# Interface mutations in a nanobody designed against a DUF2267 protein

The starting design was a nanobody (VHH) of 114 residues, modelled against a largely helical, acid-rich surface of a DUF2267 domain-containing protein from Halomonadaceae. All structures and binding effects described here were computed, not measured.

Target sequence: MSDNGLEVFDRTLHTTHVWLDDVMQDTDASRQTAWHLLGTVLRNLRDCLPTSLTAHLGAQLPLLLRGAFFERWQPSEQPERTRHQETFLQRVDEEMAKTKQDIDPATATRAVFATLARHIDSGQVEKVKGSLHKELVALW

Starting nanobody: DVQLQESGGGLVQAGGSLRLSCAASGSISSLRMMGWWRQAPGKEREFVARIWKGGSTYLADSVKGRFTISIDSAENTLALQMNRLKPEDTAVYYCFAWNGRNYWGQGTQVTVSS

The predicted pose of the binder on its target:
């Protein structure tokens, strides 16, 4: 039971830690690094999706990760023209480089996608994959 | 601005081996990632292998177990060792580097005869 008194805080923290643990296990990263990987990969995935799919995916994310997912979102720019695996990975690395993270962006991406597949409704996951270039689907 | 120059391409019989090298104009240690892509006639450019600054490597499924990517810090070169070559490996091989910007070499031809 949390000393803070609001069950929504306890629930969102618990659920967020479950997602962080999954990413940490797959990447051998610290918890703080796993948080950066989750946010970075989720925001880059967001930018590859049609706006309606972005909204639907966001609705299934844990509350705290949903906030990170929509951070700096520019819906009028979606979906982005760069949908190939290498371009996606370079964008992930751009954000990771700013926080001096040296994890292979393909490894980070696979870990976050595996975490999505584990926790998000399978029908929603298939809709997301269906909207992506085949090279990005290969990271699932 | 980084300049990349490939060498080591050529004609080789199926089942043979070839080693590609890529020299960088600046220190390789300043780059975040280097790798190899290839393009066969009439096809899109295809990822082959990459090596991350920390030494982590990733290879395309089509070349896993046959190709090895490495960096020689003393020679300031990226290498791709290609073993058990197949005719479908025939392509122009491009050296690639990433440090917040993309850098591409001019390419070197690899031809695998059956």

Residues are numbered sequentially along each chain, not by an antibody convention. In CDR1, the nanobody's Arg32 formed salt bridges with target Asp93 and Asp102, lay against Asp93 and Ala97, and hydrogen-bonded to the backbone of Gln101. In CDR2, Trp52 rested on target Asp93, Asp104 and Pro105, while Arg50 formed a salt bridge with target Glu86, which also met the framework residue Trp37. In CDR3, Trp98 covered target Gln90 and Glu94 and hydrogen-bonded to Asp93.

Each step introduced one nanobody mutation into the parent sequence, meaning the best design up to that point.

## 1. Arg32Gln

Once Arg32Gln was in the sequence, predicted affinity was lower. Arginine had paired with target Asp93 and Asp102, whereas the glutamine variant could not be placed with confidence. Glutamine can donate hydrogen bonds but carries no charge, so the loss of the salt bridges was the likely cause. Arg32 was retained.

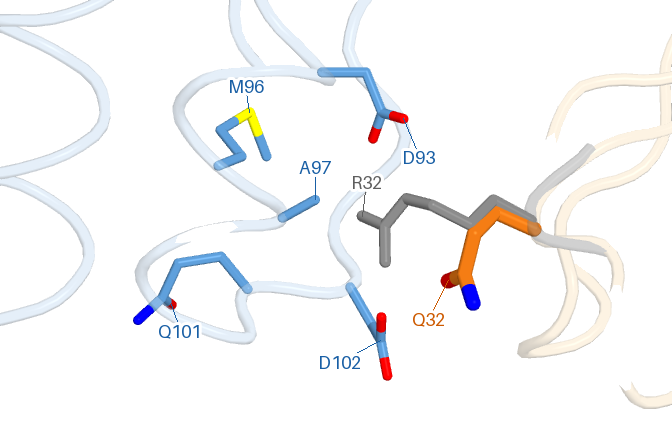
Arg32Gln laid onto the parent's pose near target Asp93, Ala97 and Asp102, with the old side chain in gray, the new one in orange and target residues in blue. Only one of the repeated predictions is pictured each time, with dashes for its possible hydrogen bonds; the text goes by what most predictions agree on, which may be fewer bonds.

## 2. Met33Ile

The predicted consequence of Met33Ile was greatly strengthened binding. Methionine at this CDR1 position had only grazed target Glu86, and isoleucine made similarly slight contact with target Pro105. Elsewhere, the nanobody's Arg50 gained packing against target Leu89. These small changes did not fully explain so large a gain, although the stiffer, branched side chain may have helped to position its neighbours. The variant became the parent sequence.

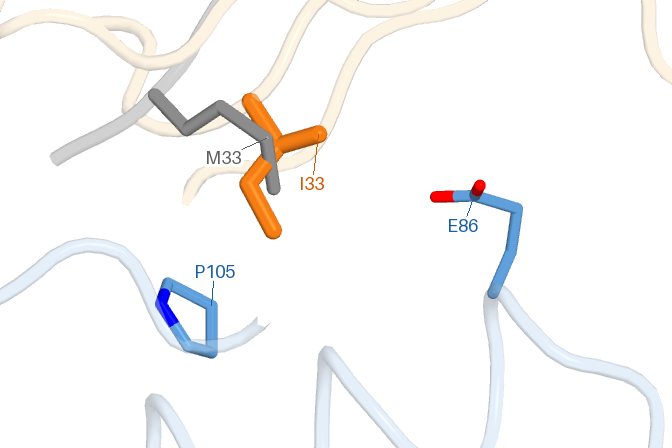
Met33Ile with target Glu86 and Pro105.

## 3. Ile33Gln

The Ile33Gln variant showed far poorer binding in the prediction. Glutamine replaced the light touch on target Pro105 with a hydrogen bond to Asp93, and the nanobody shifted. Its Arg32 regained target Ala97 and the Gln101 backbone, and its Phe47 met target Glu86. However, its Trp37 left that glutamate, and its Arg50 lost both a hydrogen bond to target Gln85 and the packing on Leu89. The new polar contact apparently came at the cost of the overall fit, and Ile33 was kept.

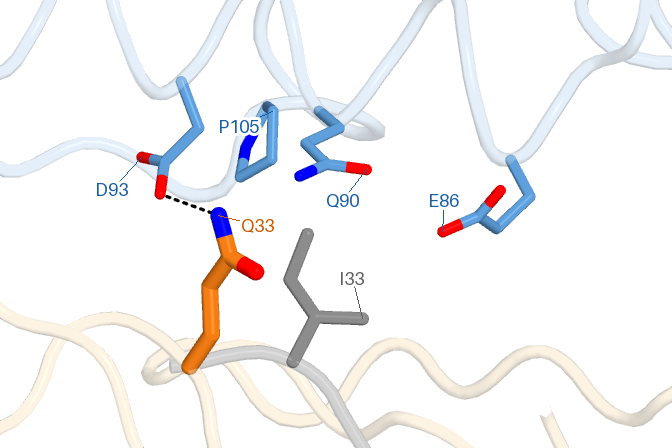
Ile33Gln with target Glu86, Gln90, Asp93 and Pro105.

## 4. Trp98Met

For binding to the target, Trp98Met was predicted to be harmful. Methionine still lay against target Gln90 but, having no side-chain donor, lost the hydrogen bond to Asp93. The nanobody's Arg50 also came away from target Leu89. These losses seemed to outweigh a new salt bridge from nanobody Glu44 to target Arg83 and the return of nanobody Arg32 to target Ala97 and Gln101. The parent sequence was unchanged.

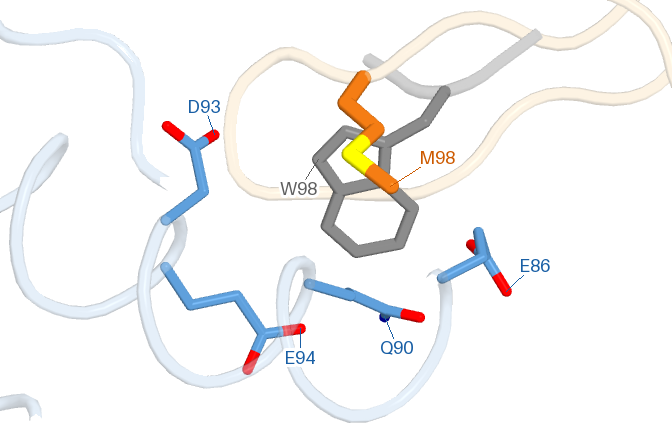
Trp98Met with target Gln90, Asp93 and Glu94.

## 5. Tyr58Phe

The model indicated essentially unaltered binding for Tyr58Phe. Tyrosine in CDR2 had rested against target Arg110. Phenylalanine kept that contact and added Leu139, while the nanobody's Trp98 picked up target Glu94. The hydroxyl group thus appeared dispensable, but the extra contacts brought no clear benefit, and Tyr58 stayed.

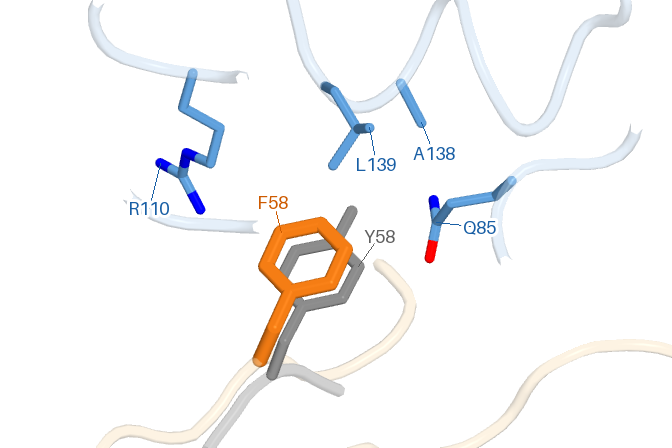
Tyr58Phe with target Arg110 and Leu139.

## 6. Trp52Phe

With Trp52Phe in the sequence, computed affinity was much lower. Tryptophan had spanned target Asp93 and the stretch from Asp102 to Pro105, and no reliable binding arrangement emerged with phenylalanine. A single ring was probably too small to cover the surface reached by the fused rings of the indole. The mutation was discarded.

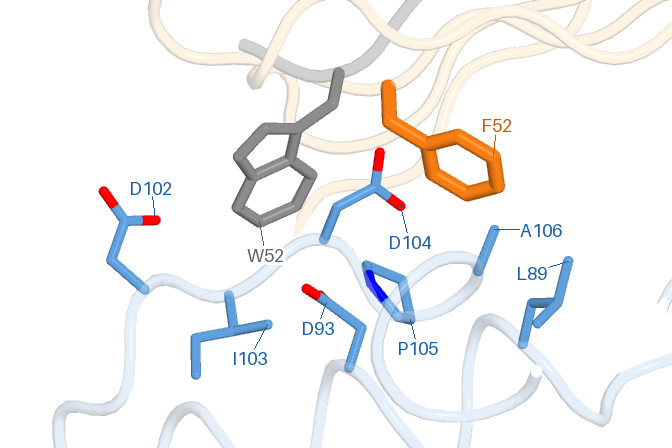
Trp52Phe with target Asp93 and the segment from Asp102 to Ala106.

## 7. Trp98Tyr

The modelled consequence of Trp98Tyr was severely weakened binding. Tyrosine preserved the packing on target Gln90 but hydrogen-bonded to Glu94 instead of Asp93. Together with the methionine result, this suggested that the placement of the donor mattered, and that a bond to the adjacent acid was no substitute. Trp98 remained.

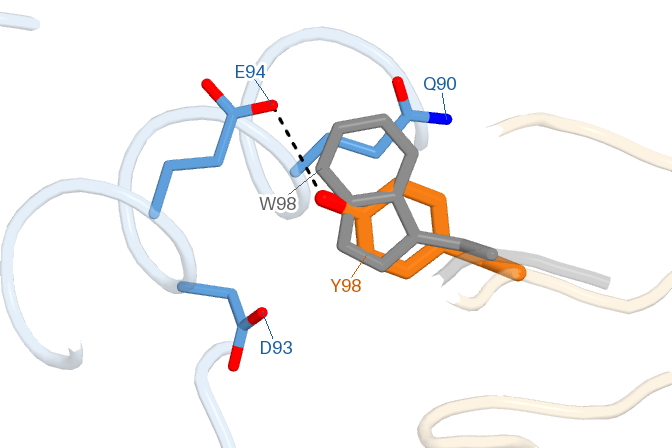
Trp98Tyr with target Gln90, Asp93 and Glu94.

## 8. Trp52Tyr

The Trp52Tyr variant showed much poorer predicted binding. The broad contact with target Asp93 and Asp102 to Pro105 gave way to an uncertain placement of the nanobody. Adding a hydroxyl to the single ring therefore offered no rescue, which again pointed to the size and shape of tryptophan. The parent sequence kept Trp52.

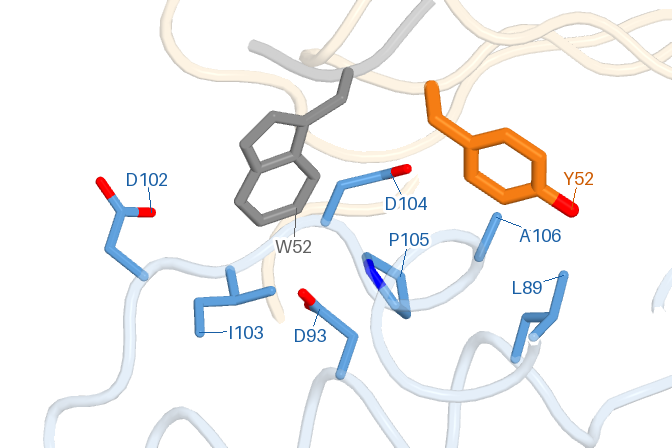
Trp52Tyr with target Asp93 and the segment from Asp102 to Ala106.

## 9. Phe96Ala

For modelled binding to the target, Phe96Ala was beneficial. Phenylalanine, at the base of CDR3, had pressed against target Glu86, whereas alanine made no persistent contact with the target. Meanwhile, the nanobody's framework Phe47 gained a backbone hydrogen bond to target Glu135. Removing a bulky nonpolar ring from beside a carboxylate may have let the framework settle more favourably. Ala96 joined Ile33 in the parent sequence.

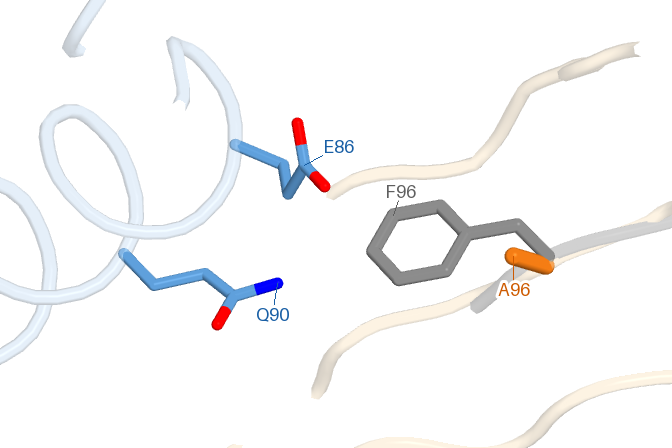
Phe96Ala with target Glu86 and Gln90.

## 10. Ile33Val

For Ile33Val, the model returned strongly impaired binding. Isoleucine had only brushed target Leu89 and Pro105, yet shortening it by one carbon left the complex without a well-defined pose. Since valine is also β-branched, branching alone could not account for the advantage over methionine. The position seemed to require a close match of both volume and shape, and Ile33 was retained.

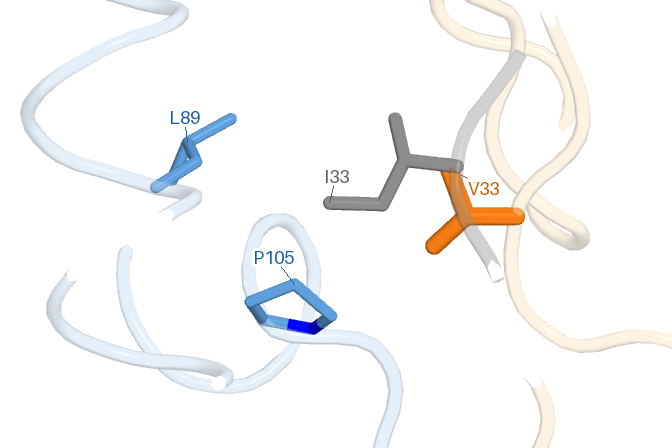
Ile33Val with target Leu89 and Pro105.

## 11. Lys53Arg

Once Lys53Arg was introduced, expected affinity was lower. At this CDR2 position, both lysine and arginine formed a salt bridge with target Asp102, so the contacts did not explain the difference. Conserving the charge was not sufficient, and Lys53 was kept.

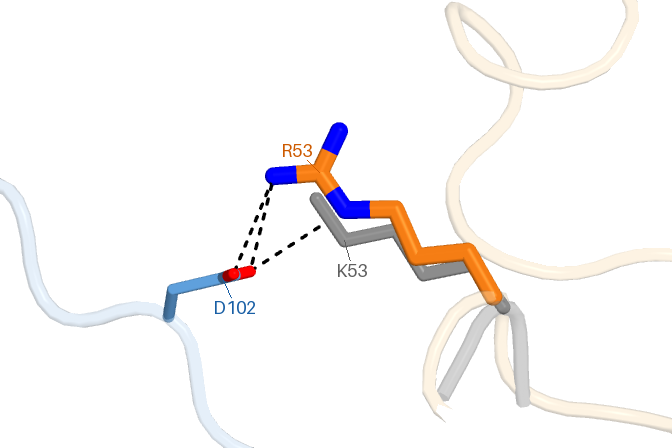
Lys53Arg with target Asp102.

## 12. Trp98Tyr with Ala96 present

The computed consequence of Trp98Tyr in the newer parent sequence was, again, greatly weakened binding. Tyrosine lay against both target Gln90 and Glu94 this time, but the hydrogen bond once more moved from Asp93 to Glu94. The added packing apparently could not compensate for that exchange, and the mutation was set aside.

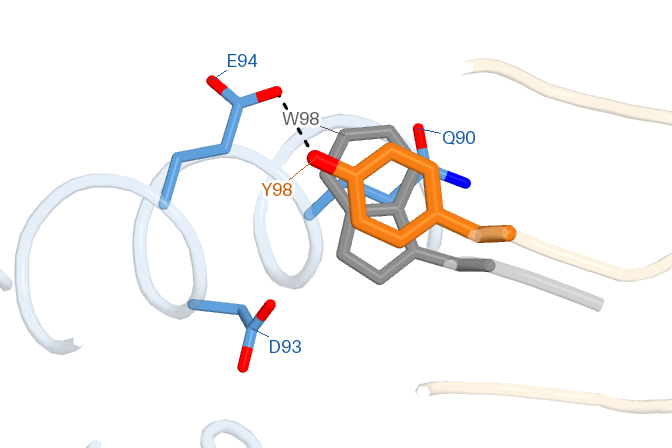
Trp98Tyr beside target Gln90, Asp93 and Glu94.

## 13. Trp52Phe with Ala96 present

The Trp52Phe variant showed far poorer modelled binding in this background too. Tryptophan had covered target Asp102, Ile103, Asp104 and Pro105, while phenylalanine yielded no dependable pose. Because this parent's Trp52 did not pack on target Asp93, the result suggested that coverage of the loop and adjoining proline was important in itself. Trp52 was retained.

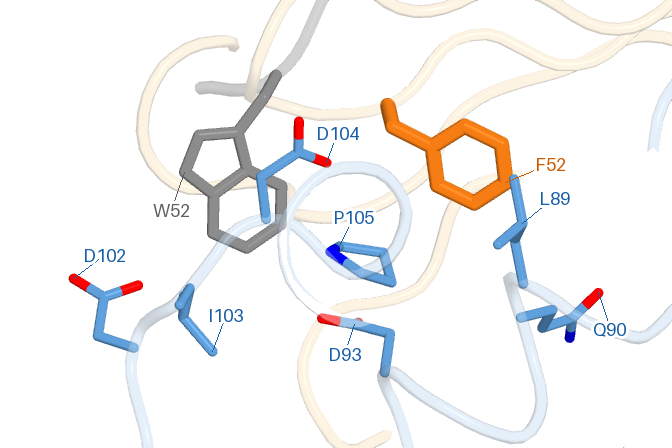
Trp52Phe with target Asp93 and the segment from Asp102 to Pro105.

## 14. Arg50Asp

For binding to the target, Arg50Asp was predicted to be very harmful. Arginine had hydrogen-bonded to target Gln85 and lain along Leu89, and the aspartate variant could not be positioned reliably. Aspartate is much shorter and lacks a side-chain donor, and its negative charge was probably repelled by this acidic surface. The parent sequence was unchanged.

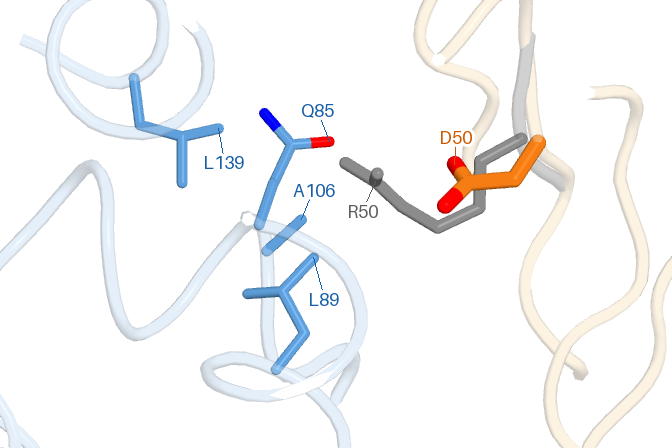
Arg50Asp laid onto the parent's pose near target Gln85 and Leu89.

## 15. Arg50Ile

The model reported severely impaired binding for Arg50Ile. Where arginine had engaged target Gln85 and Leu89, isoleucine gave no convincing arrangement of the complex. As isoleucine is uncharged, repulsion could not explain this loss, and a plausible shortcoming shared with aspartate was the inability to donate a side-chain hydrogen bond. This mutation was also discarded.

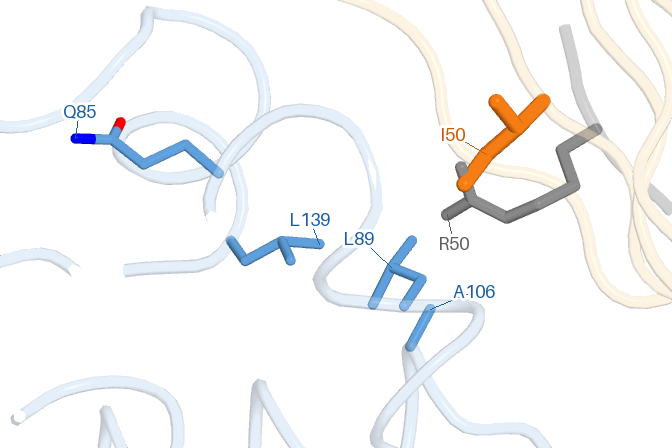
Arg50Ile with target Gln85, Leu89, Ala106 and Leu139.

## 16. Arg32Asp

With Arg32Asp in place, predicted affinity was far lower. The mutation put a carboxylate where arginine had formed salt bridges with target Asp93 and Asp102, and the resulting pose was uncertain. Glutamine had merely removed the attraction, whereas aspartate probably turned it into repulsion. Arg32 stayed.

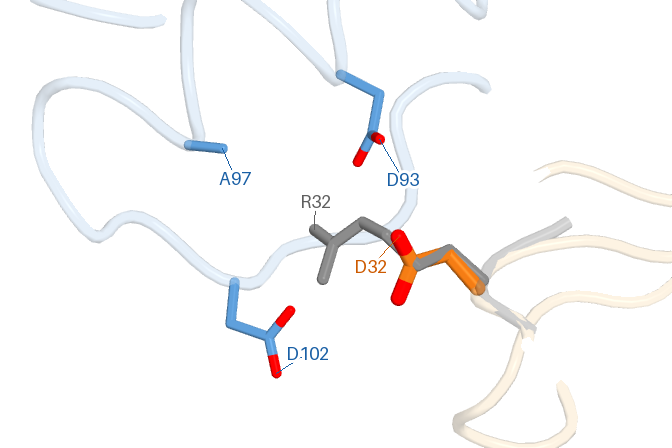
Arg32Asp laid onto the parent's pose near target Asp93, Ala97 and Asp102.

## 17. Arg50His

The predicted consequence of Arg50His was strengthened binding. Histidine gave up the contacts with target Gln85 and Leu89, instead hydrogen-bonding to Asp104 and fitting against Asp104 and Ala106. Packing also grew elsewhere, with the nanobody's Ile33, Phe47 and Trp98 meeting target Pro105, Gln85 and Glu94, respectively. A compact ring that could still donate a hydrogen bond may have allowed a closer fit than the long arginine. His50 was carried forward.

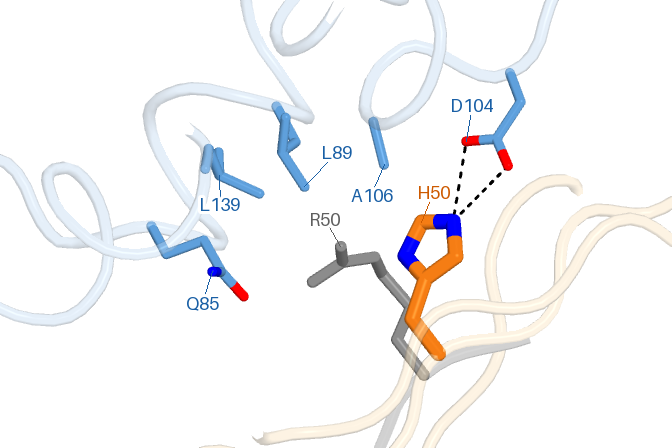
Arg50His with target Gln85, Leu89, Asp104 and Ala106.

## The resulting design and the target's preferences

The best design combined Met33Ile, Phe96Ala and Arg50His. It was predicted to bind far better than the starting nanobody, and its interface was modelled with confidence.

Final nanobody: DVQLQESGGGLVQAGGSLRLSCAASGSISSLRIMGWWRQAPGKEREFVAHIWKGGSTYLADSVKGRFTISIDSAENTLALQMNRLKPEDTAVYYCAAWNGRNYWGQGTQVTVSS

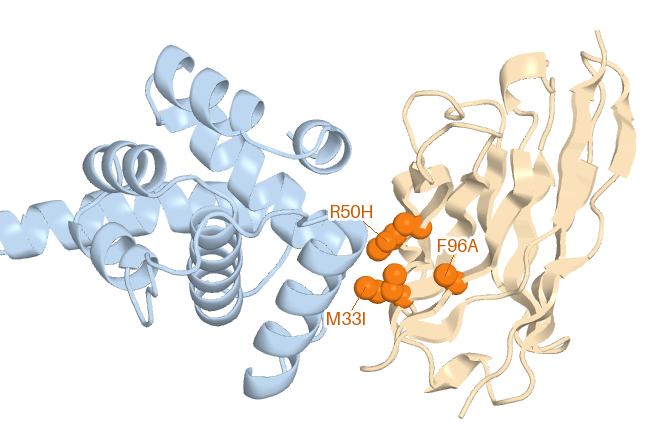
The whole final complex, with the target in pale blue, the nanobody in pale orange and the side chains that differ from the start as orange spheres.

The predictions favoured a binder that met the target's acids with positive charges and well-placed donors. Nanobody Arg32 paired with target Asp93 and Asp102, and lysine was preferred to arginine at nanobody position 53, opposite Asp102. Histidine was the best residue tried at position 50, where it joined nanobody Ser56 in hydrogen bonding to target Asp104. Tryptophan was favoured at position 52, to cover target Asp102 to Pro105, and at position 98, to lie on target Gln90 while bonding to Asp93.

Among the nanobody's supporting positions, the predictions favoured isoleucine at 33 and alanine over phenylalanine at 96, and accepted either tyrosine or phenylalanine at 58. Other contacts were not probed by mutation: nanobody Trp37 and Arg45 with target Glu86, nanobody Phe47 with target Gln85 and Glu135, and nanobody Asn102 with target Gln90.

The changes to avoid, according to the predictions, were loss or reversal of the charge at position 32, a longer, shorter or polar side chain at 33, aspartate or isoleucine at 50, and smaller replacements for either tryptophan at 52 or 98, even aromatic ones.